Researcher: This site on a DUF1805 domain-containing protein puts acidic side chains beside a nonpolar stretch of loop, so a binder must handle both charge and grease in a small space. Ours is a nanobody, numbered sequentially along the chain.

Target: MIEMKPLMLDGHQVTAISVQLPKTSLLMVTTEKGYIMCGALDVGLLNERLASRGIIAGRALGVRTIDQLLEAPLESVTFAAEEMGIVPGMRGKDAILAML

Starting nanobody: EVQLVESGGGLVQPGGSLRLSCAASGGTLGDKVAGWFRQAPGKEREFVAAINTGNGNAAYADSVKGRFTISADNSKNTAYLQMNSLKPEDTAVYYCAKRSRINVFDWGQGTLVTVSS

Predicted structure:
């Protein structure tokens, strides 16, 4: 089951995506420039083997809903996200707004 | 390893201003992200603001946008947090932090800010 819906954050529209898989859920909020995701995101891979792609992203651990993803502090972020001032410890919502 | 020393904390009335400083020694702020976190009694440490010292890009927690301004002066190896329009809710120990390596911050010892009438 895949759900995709618009989400309004401070007057800006972003996209919330949730995917129900066997024994897990994938959660993501995305913009045109970058995204945040649940713990399935391999931030280490993005920063090392895929660093040349310049992907702006962060992940939050232990989240089960889109609302939790938006409110949780990010556990790790990509180097490209850090170029925008995005760091671990920011709430997912604040990181999304910094990407716009 | 880099040592971070915060200063500028104190007691201030609501609506007042303070400027926090975070001086780095034993290393440089460089082209890395420096920031401020705060921890109120009984609460978890929360993000306040960060700046990429190489390009000046900054991000803020929603609760401080428009009131706080982060900056850095690489020639003085120092980051600053200008806090205006302070509210009782801003009362906390403010910690300076600098990105060091993968998912690691170097932390200062903290400076107390009390906003009370």
């Amino acid at each position: 089951m895949i759900e995709m819906k618009p989400l309004m954050l401070d007057g800006h529209q972003v996209t919330a995506i949730s995917v129900q898989l066997p024994k897990t859920s994938l959660l993501m909020v995305t913009t045109e420039k970058g995204y945040i995701m649940c713990g399935a995101l391999d931030v280490g891979l993005l920063n090392e083997r895929l660093a040349s792609r310049g992907i702006i992203a962060g992940r939050a651990l232990g989240v089960r809903t889109i609302d939790q993803l938006l409110e949780a502090p990010l556990e790790s972020v990509t180097f490209a996200a850090e170029e925008m001032g995005i760091v671990p410890g920011m709430r997912g919502k604040d990181a999304i707004l910094a990407m716009l | 390893e880099v040592q971070l020393v915060e200063s500028g904390g104190g007691l201030v009335q609501p609506g007042g201003s303070l400027r926090l400083s975070c001086a780095a020694s034993g290393g440089t702020l460089g082209d890395k992200v420096a920031g401020w976190f705060r921890q109120a009694p009984g609460k978890e440490r929360e993000f306040v603001a960060a700046i990429n010292t190489g390009n000046g890009n900054a991000a803020y927690a929603d609760s401080v946008k428009g009131r706080f301004t982060i900056s850095a002066d690489n020639s003085k190896n120092t980051a600053y947090l200008q806090m205006n329009s302070l509210k009782p809710e801003d009362t906390a120990v403010y910690y300076c932090a600098k990105r060091s390596r993968i998912n690691v911050f170097d932390w200062g010892q903290g400076t107390l800010v009390t906003v009370s009438s």

Modeller: Every structure and binding effect here is predicted, and none is measured. Each variant is compared with its parent, the best design so far.

Researcher: Consider N52D with N55A, in the binder's CDR2. Do they raise, lower or preserve predicted binding?

Modeller: They lower it sharply. Asn52 and Asn55 hydrogen-bond to the backbone of target Glu82 and Glu83 in the parent, while the variant has no reliable pose. Aspartate brings negative charge toward glutamates and alanine has no side-chain donor, so either could be responsible.

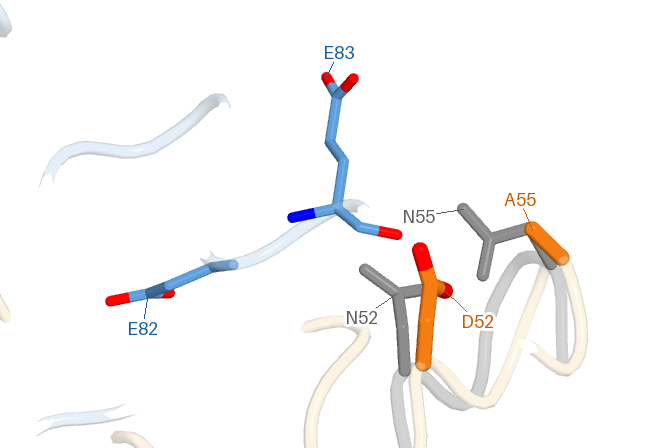
N52D and N55A laid onto the parent's pose by target Glu82 and Glu83, with old side chains gray, new ones orange and target residues blue. In every panel, a dashed line is a polar contact in that particular model; the text counts only contacts that most of the models share.

Researcher: Say what R99K with N103L, in CDR3, does to the modelled interaction.

Modeller: It loosens it. Lys99 keeps arginine's salt bridge to target Glu82 and its packing against Glu82 and Pro88. Leu103 rests on target Ser76 as asparagine does, and binder Asp62 gains a backbone hydrogen bond with target Asp94. These contacts don't explain the loss.

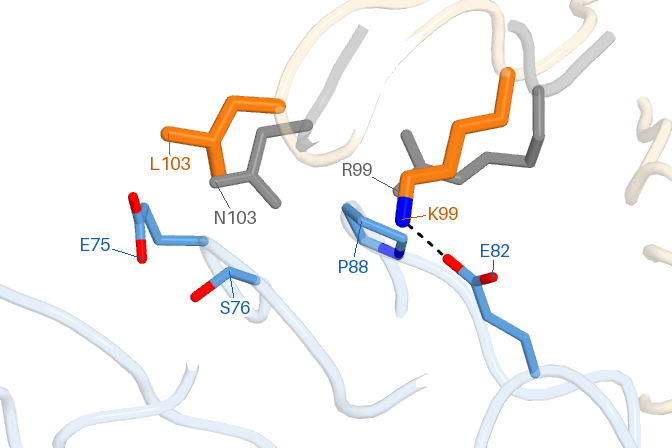
R99K and N103L with target Glu75, Ser76, Glu82 and Pro88.

Researcher: In what direction, if any, would R99S with F105H move predicted binding?

Modeller: Downward, and the pose becomes uncertain. Serine cannot replace Arg99's salt bridge, and histidine is more polar than Phe105, which lies against target Val87 and Pro88. The two effects can't be separated.

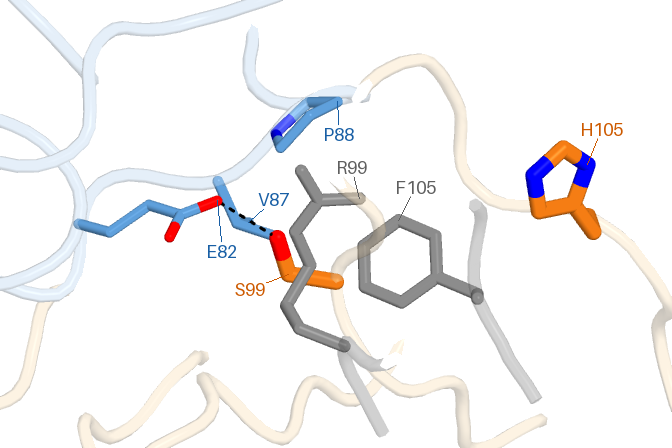
R99S and F105H with target Glu82, Val87 and Pro88.

Researcher: Can F105S alone out-bind the parent?

Modeller: No, it is predicted to fall far short, with no dependable pose. A small polar side chain replaces the ring beside target Val87 and Pro88, suggesting that this CDR3 position needs some nonpolar bulk.

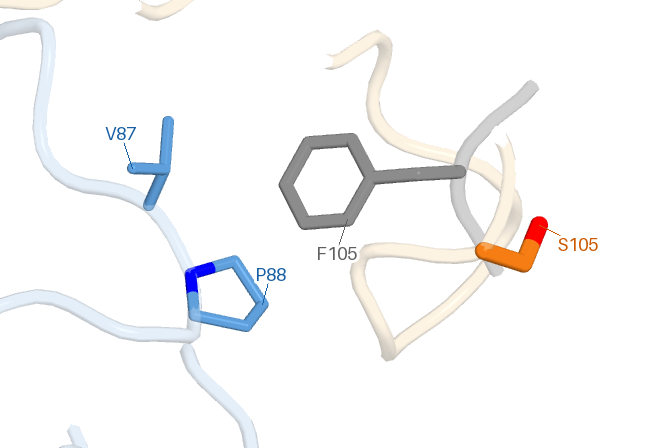
F105S with target Val87 and Pro88.

Researcher: Consider R99P. Does predicted binding rise, fall or hold?

Modeller: It falls steeply, leaving the pose unresolved. Proline removes the charge that pairs with target Glu82, and it may also distort the base of CDR3.

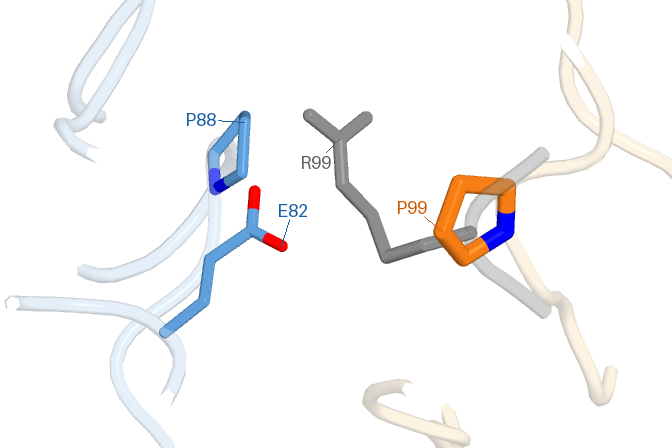
R99P laid onto the parent's pose by target Glu82 and Pro88.

Researcher: Say what V33I with F105V does to the modelled interaction.

Modeller: It loosens it greatly, and no clear pose emerges. Val33, in CDR1, sits against target Glu82 and Val87. Isoleucine may crowd that spot, or valine may be too short to stand in for Phe105.

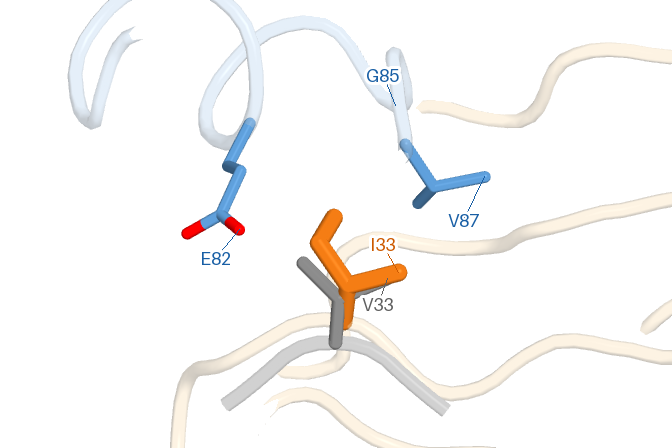
V33I with target Glu82, Gly85 and Val87.

Researcher: Which way, if any, would N52D with R99K move predicted binding?

Modeller: Far downward, without a trustworthy pose. Both parent residues engage target Glu82. Lysine keeps the salt bridge in the earlier variant, so I suspect repulsion between Asp52 and the glutamate, though neither mutation appears alone.

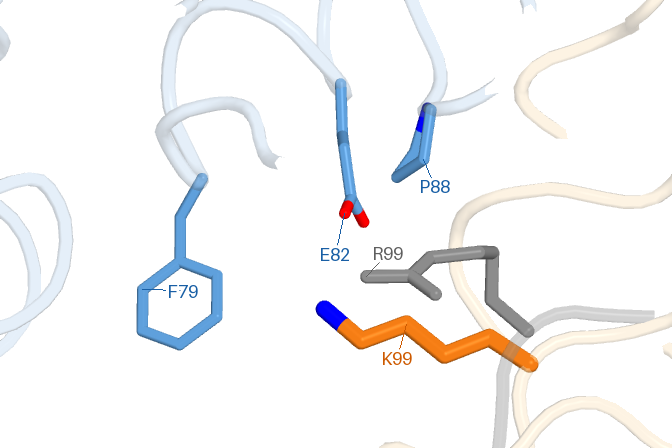
R99K laid onto the parent's pose by target Phe79, Glu82 and Pro88.

Researcher: Can the A50Y variant out-bind the parent?

Modeller: No, the prediction puts it far behind and gives it no settled pose. Ala50, in CDR2, presses its methyl against target Val87, where a tyrosine ring probably has no room.

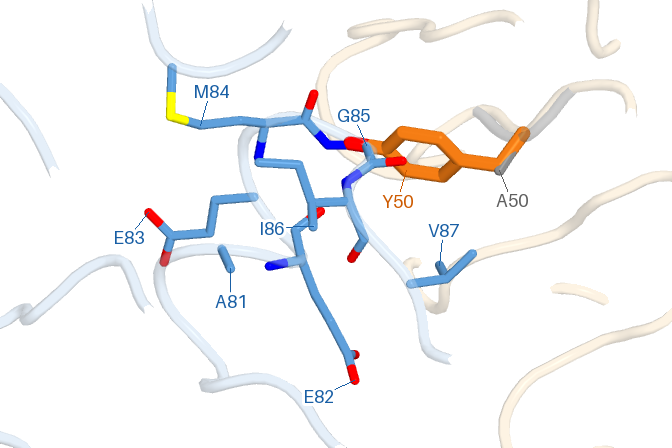
A50Y laid onto the parent's pose by the target stretch from Ala81 to Val87.

Researcher: Consider A50I. Does it raise, lower or preserve predicted binding?

Modeller: It lowers it sharply, again with a doubtful pose. Isoleucine suits target Val87 chemically, so size looks like the problem with both replacements for alanine.

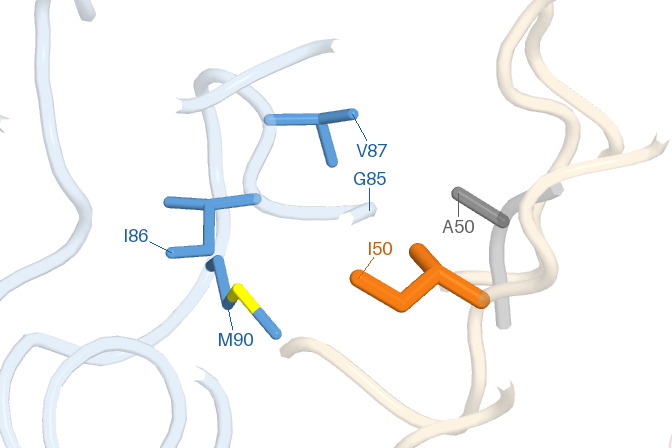
A50I with target Gly85, Ile86, Val87 and Met90.

Researcher: Say what V33E with I102L does to the modelled interaction.

Modeller: It weakens it greatly, and the placement is unreliable. Glu33 would put negative charge between target Glu82 and nonpolar Val87. Ile102, in CDR3, only grazes target Glu48, so position 33 is the likelier cause, though it isn't isolated.

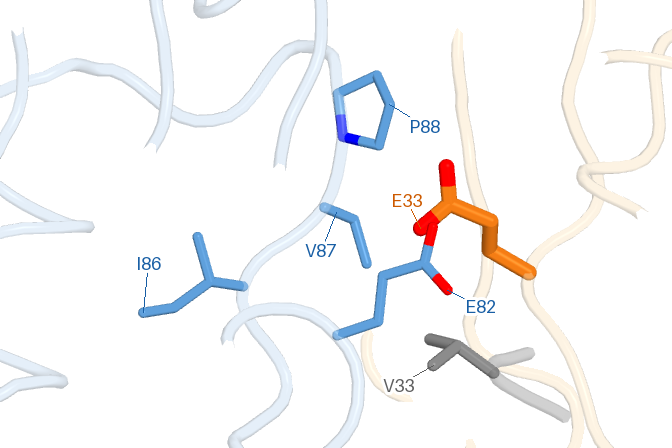
V33E with target Glu82, Ile86, Val87 and Pro88.

Researcher: In what direction would R99Y with F105W move predicted binding?

Modeller: Steeply downward, with no convincing pose. Tyrosine gives up the salt bridge to target Glu82, and tryptophan may be too large beside target Val87 and Pro88. Either could account for it.

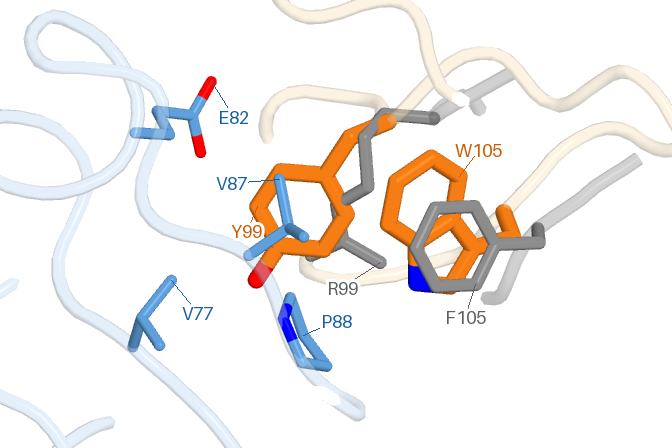
R99Y and F105W with target Val77, Glu82, Val87 and Pro88.

Researcher: Can V33L with I102M out-bind the parent?

Modeller: No, it is predicted to fall short, and its pose is uncertain. Both side chains stay nonpolar, but leucine may overfill valine's place against target Glu82 and Val87. Methionine's share is unknown.

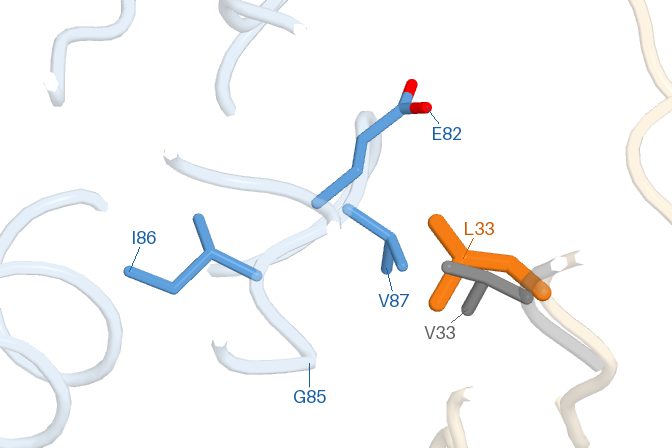
V33L with target Glu82, Gly85, Ile86 and Val87.

Researcher: Consider N55S. Does predicted binding rise, fall or hold?

Modeller: It rises, and this variant becomes the parent. Ser55 keeps asparagine's hydrogen bond to the backbone of target Glu83, and binder Asp62 gains a backbone hydrogen bond with target Asp94. The smaller residue may simply fit more easily.

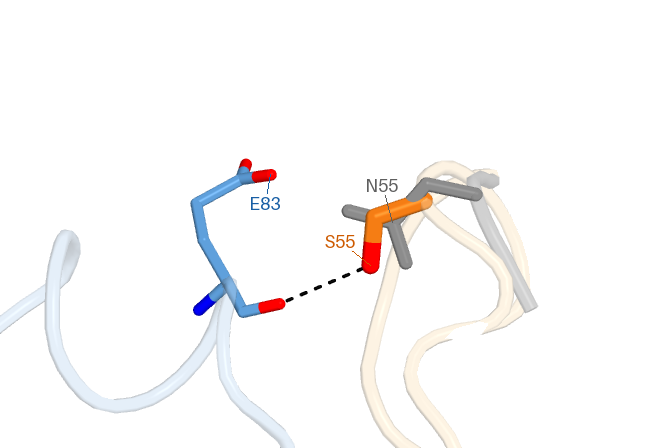
N55S with target Glu83.

Researcher: Say what S55G does to the modelled interaction.

Modeller: It tightens it, so Gly55 is carried forward. The hydrogen bond to target Glu83 goes, and binder Arg99 leaves target Pro88. However, binder Ile102 now meets target Glu82, and binder Asn103 packs against target Val77 and hydrogen-bonds to its backbone. The gain may come from CDR3 settling differently.

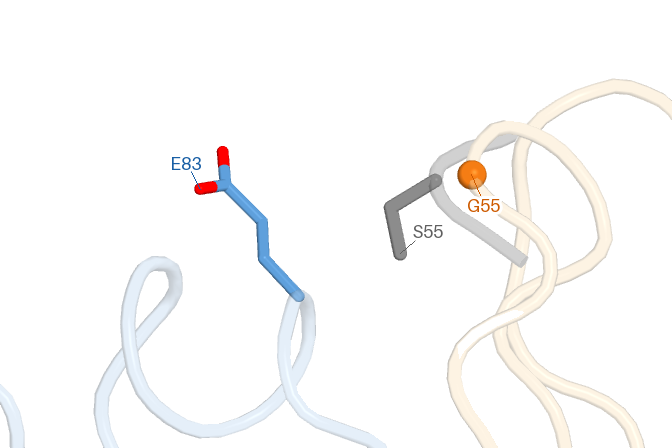
S55G with target Glu83.

Researcher: Which way, if any, would G55S with F105L move predicted binding?

Modeller: Upward, making this the parent. Ser55 restores the bond to target Glu83. Leu105 only brushes target Pro88, where phenylalanine covers both it and Val87, and binder Ala59 loses target Met90. Only Leu105 distinguishes this from the earlier Ser55 parent, so leucine appears to help, although its own contacts don't explain why.

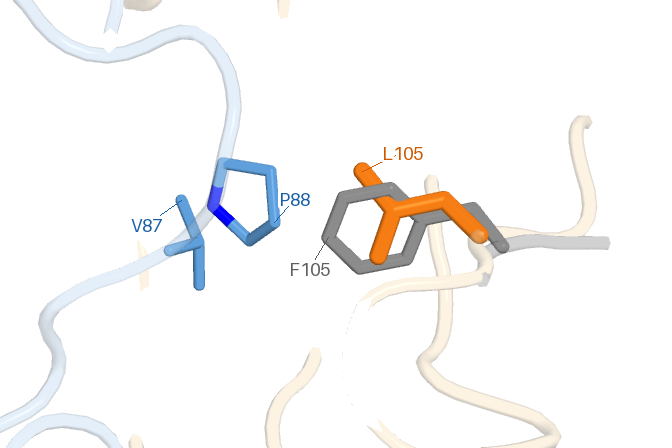
F105L with target Val87 and Pro88.

Researcher: Can the I102F variant out-bind the parent?

Modeller: No, it falls short in the prediction. Ile102 now rests on target Phe79, and phenylalanine keeps that contact while reaching target Val43, Gly44 and Asn47. Binder Asn52 and Arg99 gain packing on target Glu82 and Phe79 respectively, but binder Asn103 loses its packing on target Val77. The ring may displace the loop, so that broader contact brings no benefit.

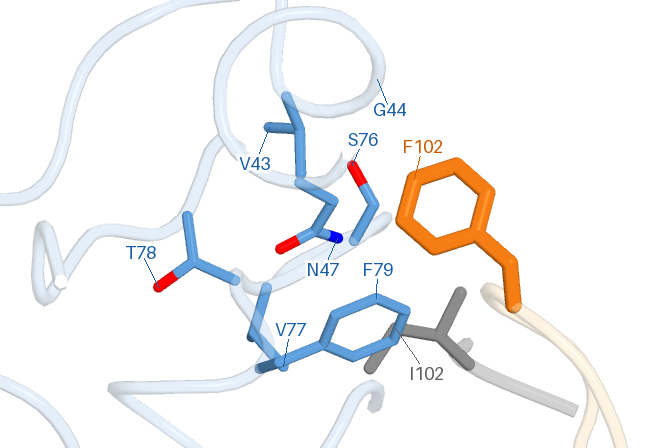
I102F with target Val43, Gly44, Asn47, Ser76, Val77, Thr78 and Phe79.

Researcher: Which design comes out best overall?

Modeller: The one carrying N55S and F105L. It is predicted to bind far better than the start, with a confidently modelled interface.

Final nanobody: EVQLVESGGGLVQPGGSLRLSCAASGGTLGDKVAGWFRQAPGKEREFVAAINTGSGNAAYADSVKGRFTISADNSKNTAYLQMNSLKPEDTAVYYCAKRSRINVLDWGQGTLVTVSS

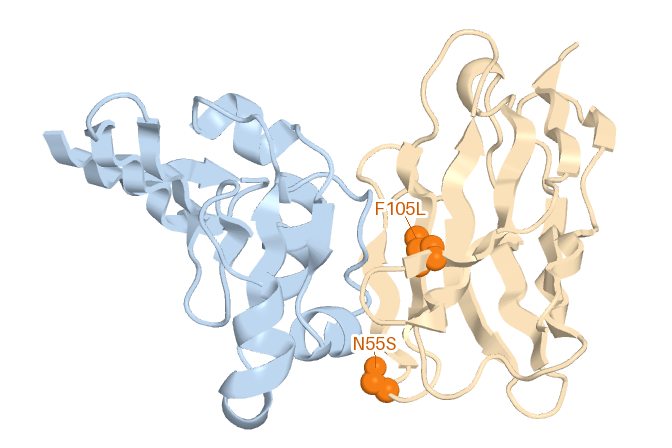
The final complex, with the target pale blue, the binder pale orange and the side chains that differ from the start as orange spheres.

Researcher: What does this target want from a binder?

Modeller: The predictions favor a close nonpolar fit around target Val87, made by binder Val33, Phe37, Phe47 and Ala50. Position 50 should stay small, and valine is the safest choice at 33, although its replacements all come with other mutations.

At target Glu82 and Glu83, they favor neutral hydrogen bonders facing the backbone, namely binder Asn52, Ser55 and Asn57, with Arg99 supplying the salt bridge. The bond from position 55 appears dispensable, since glycine also does well there. In CDR3, they favor Ile102 against target Phe79, Asn103 at the backbone of target Val77, and a medium-sized nonpolar leucine at 105.

They argue against bulk at 50, proline at 99, phenylalanine at 102 and serine at 105. Less certainly, they also argue against acidic residues at 33 or 52, next to the target's glutamates.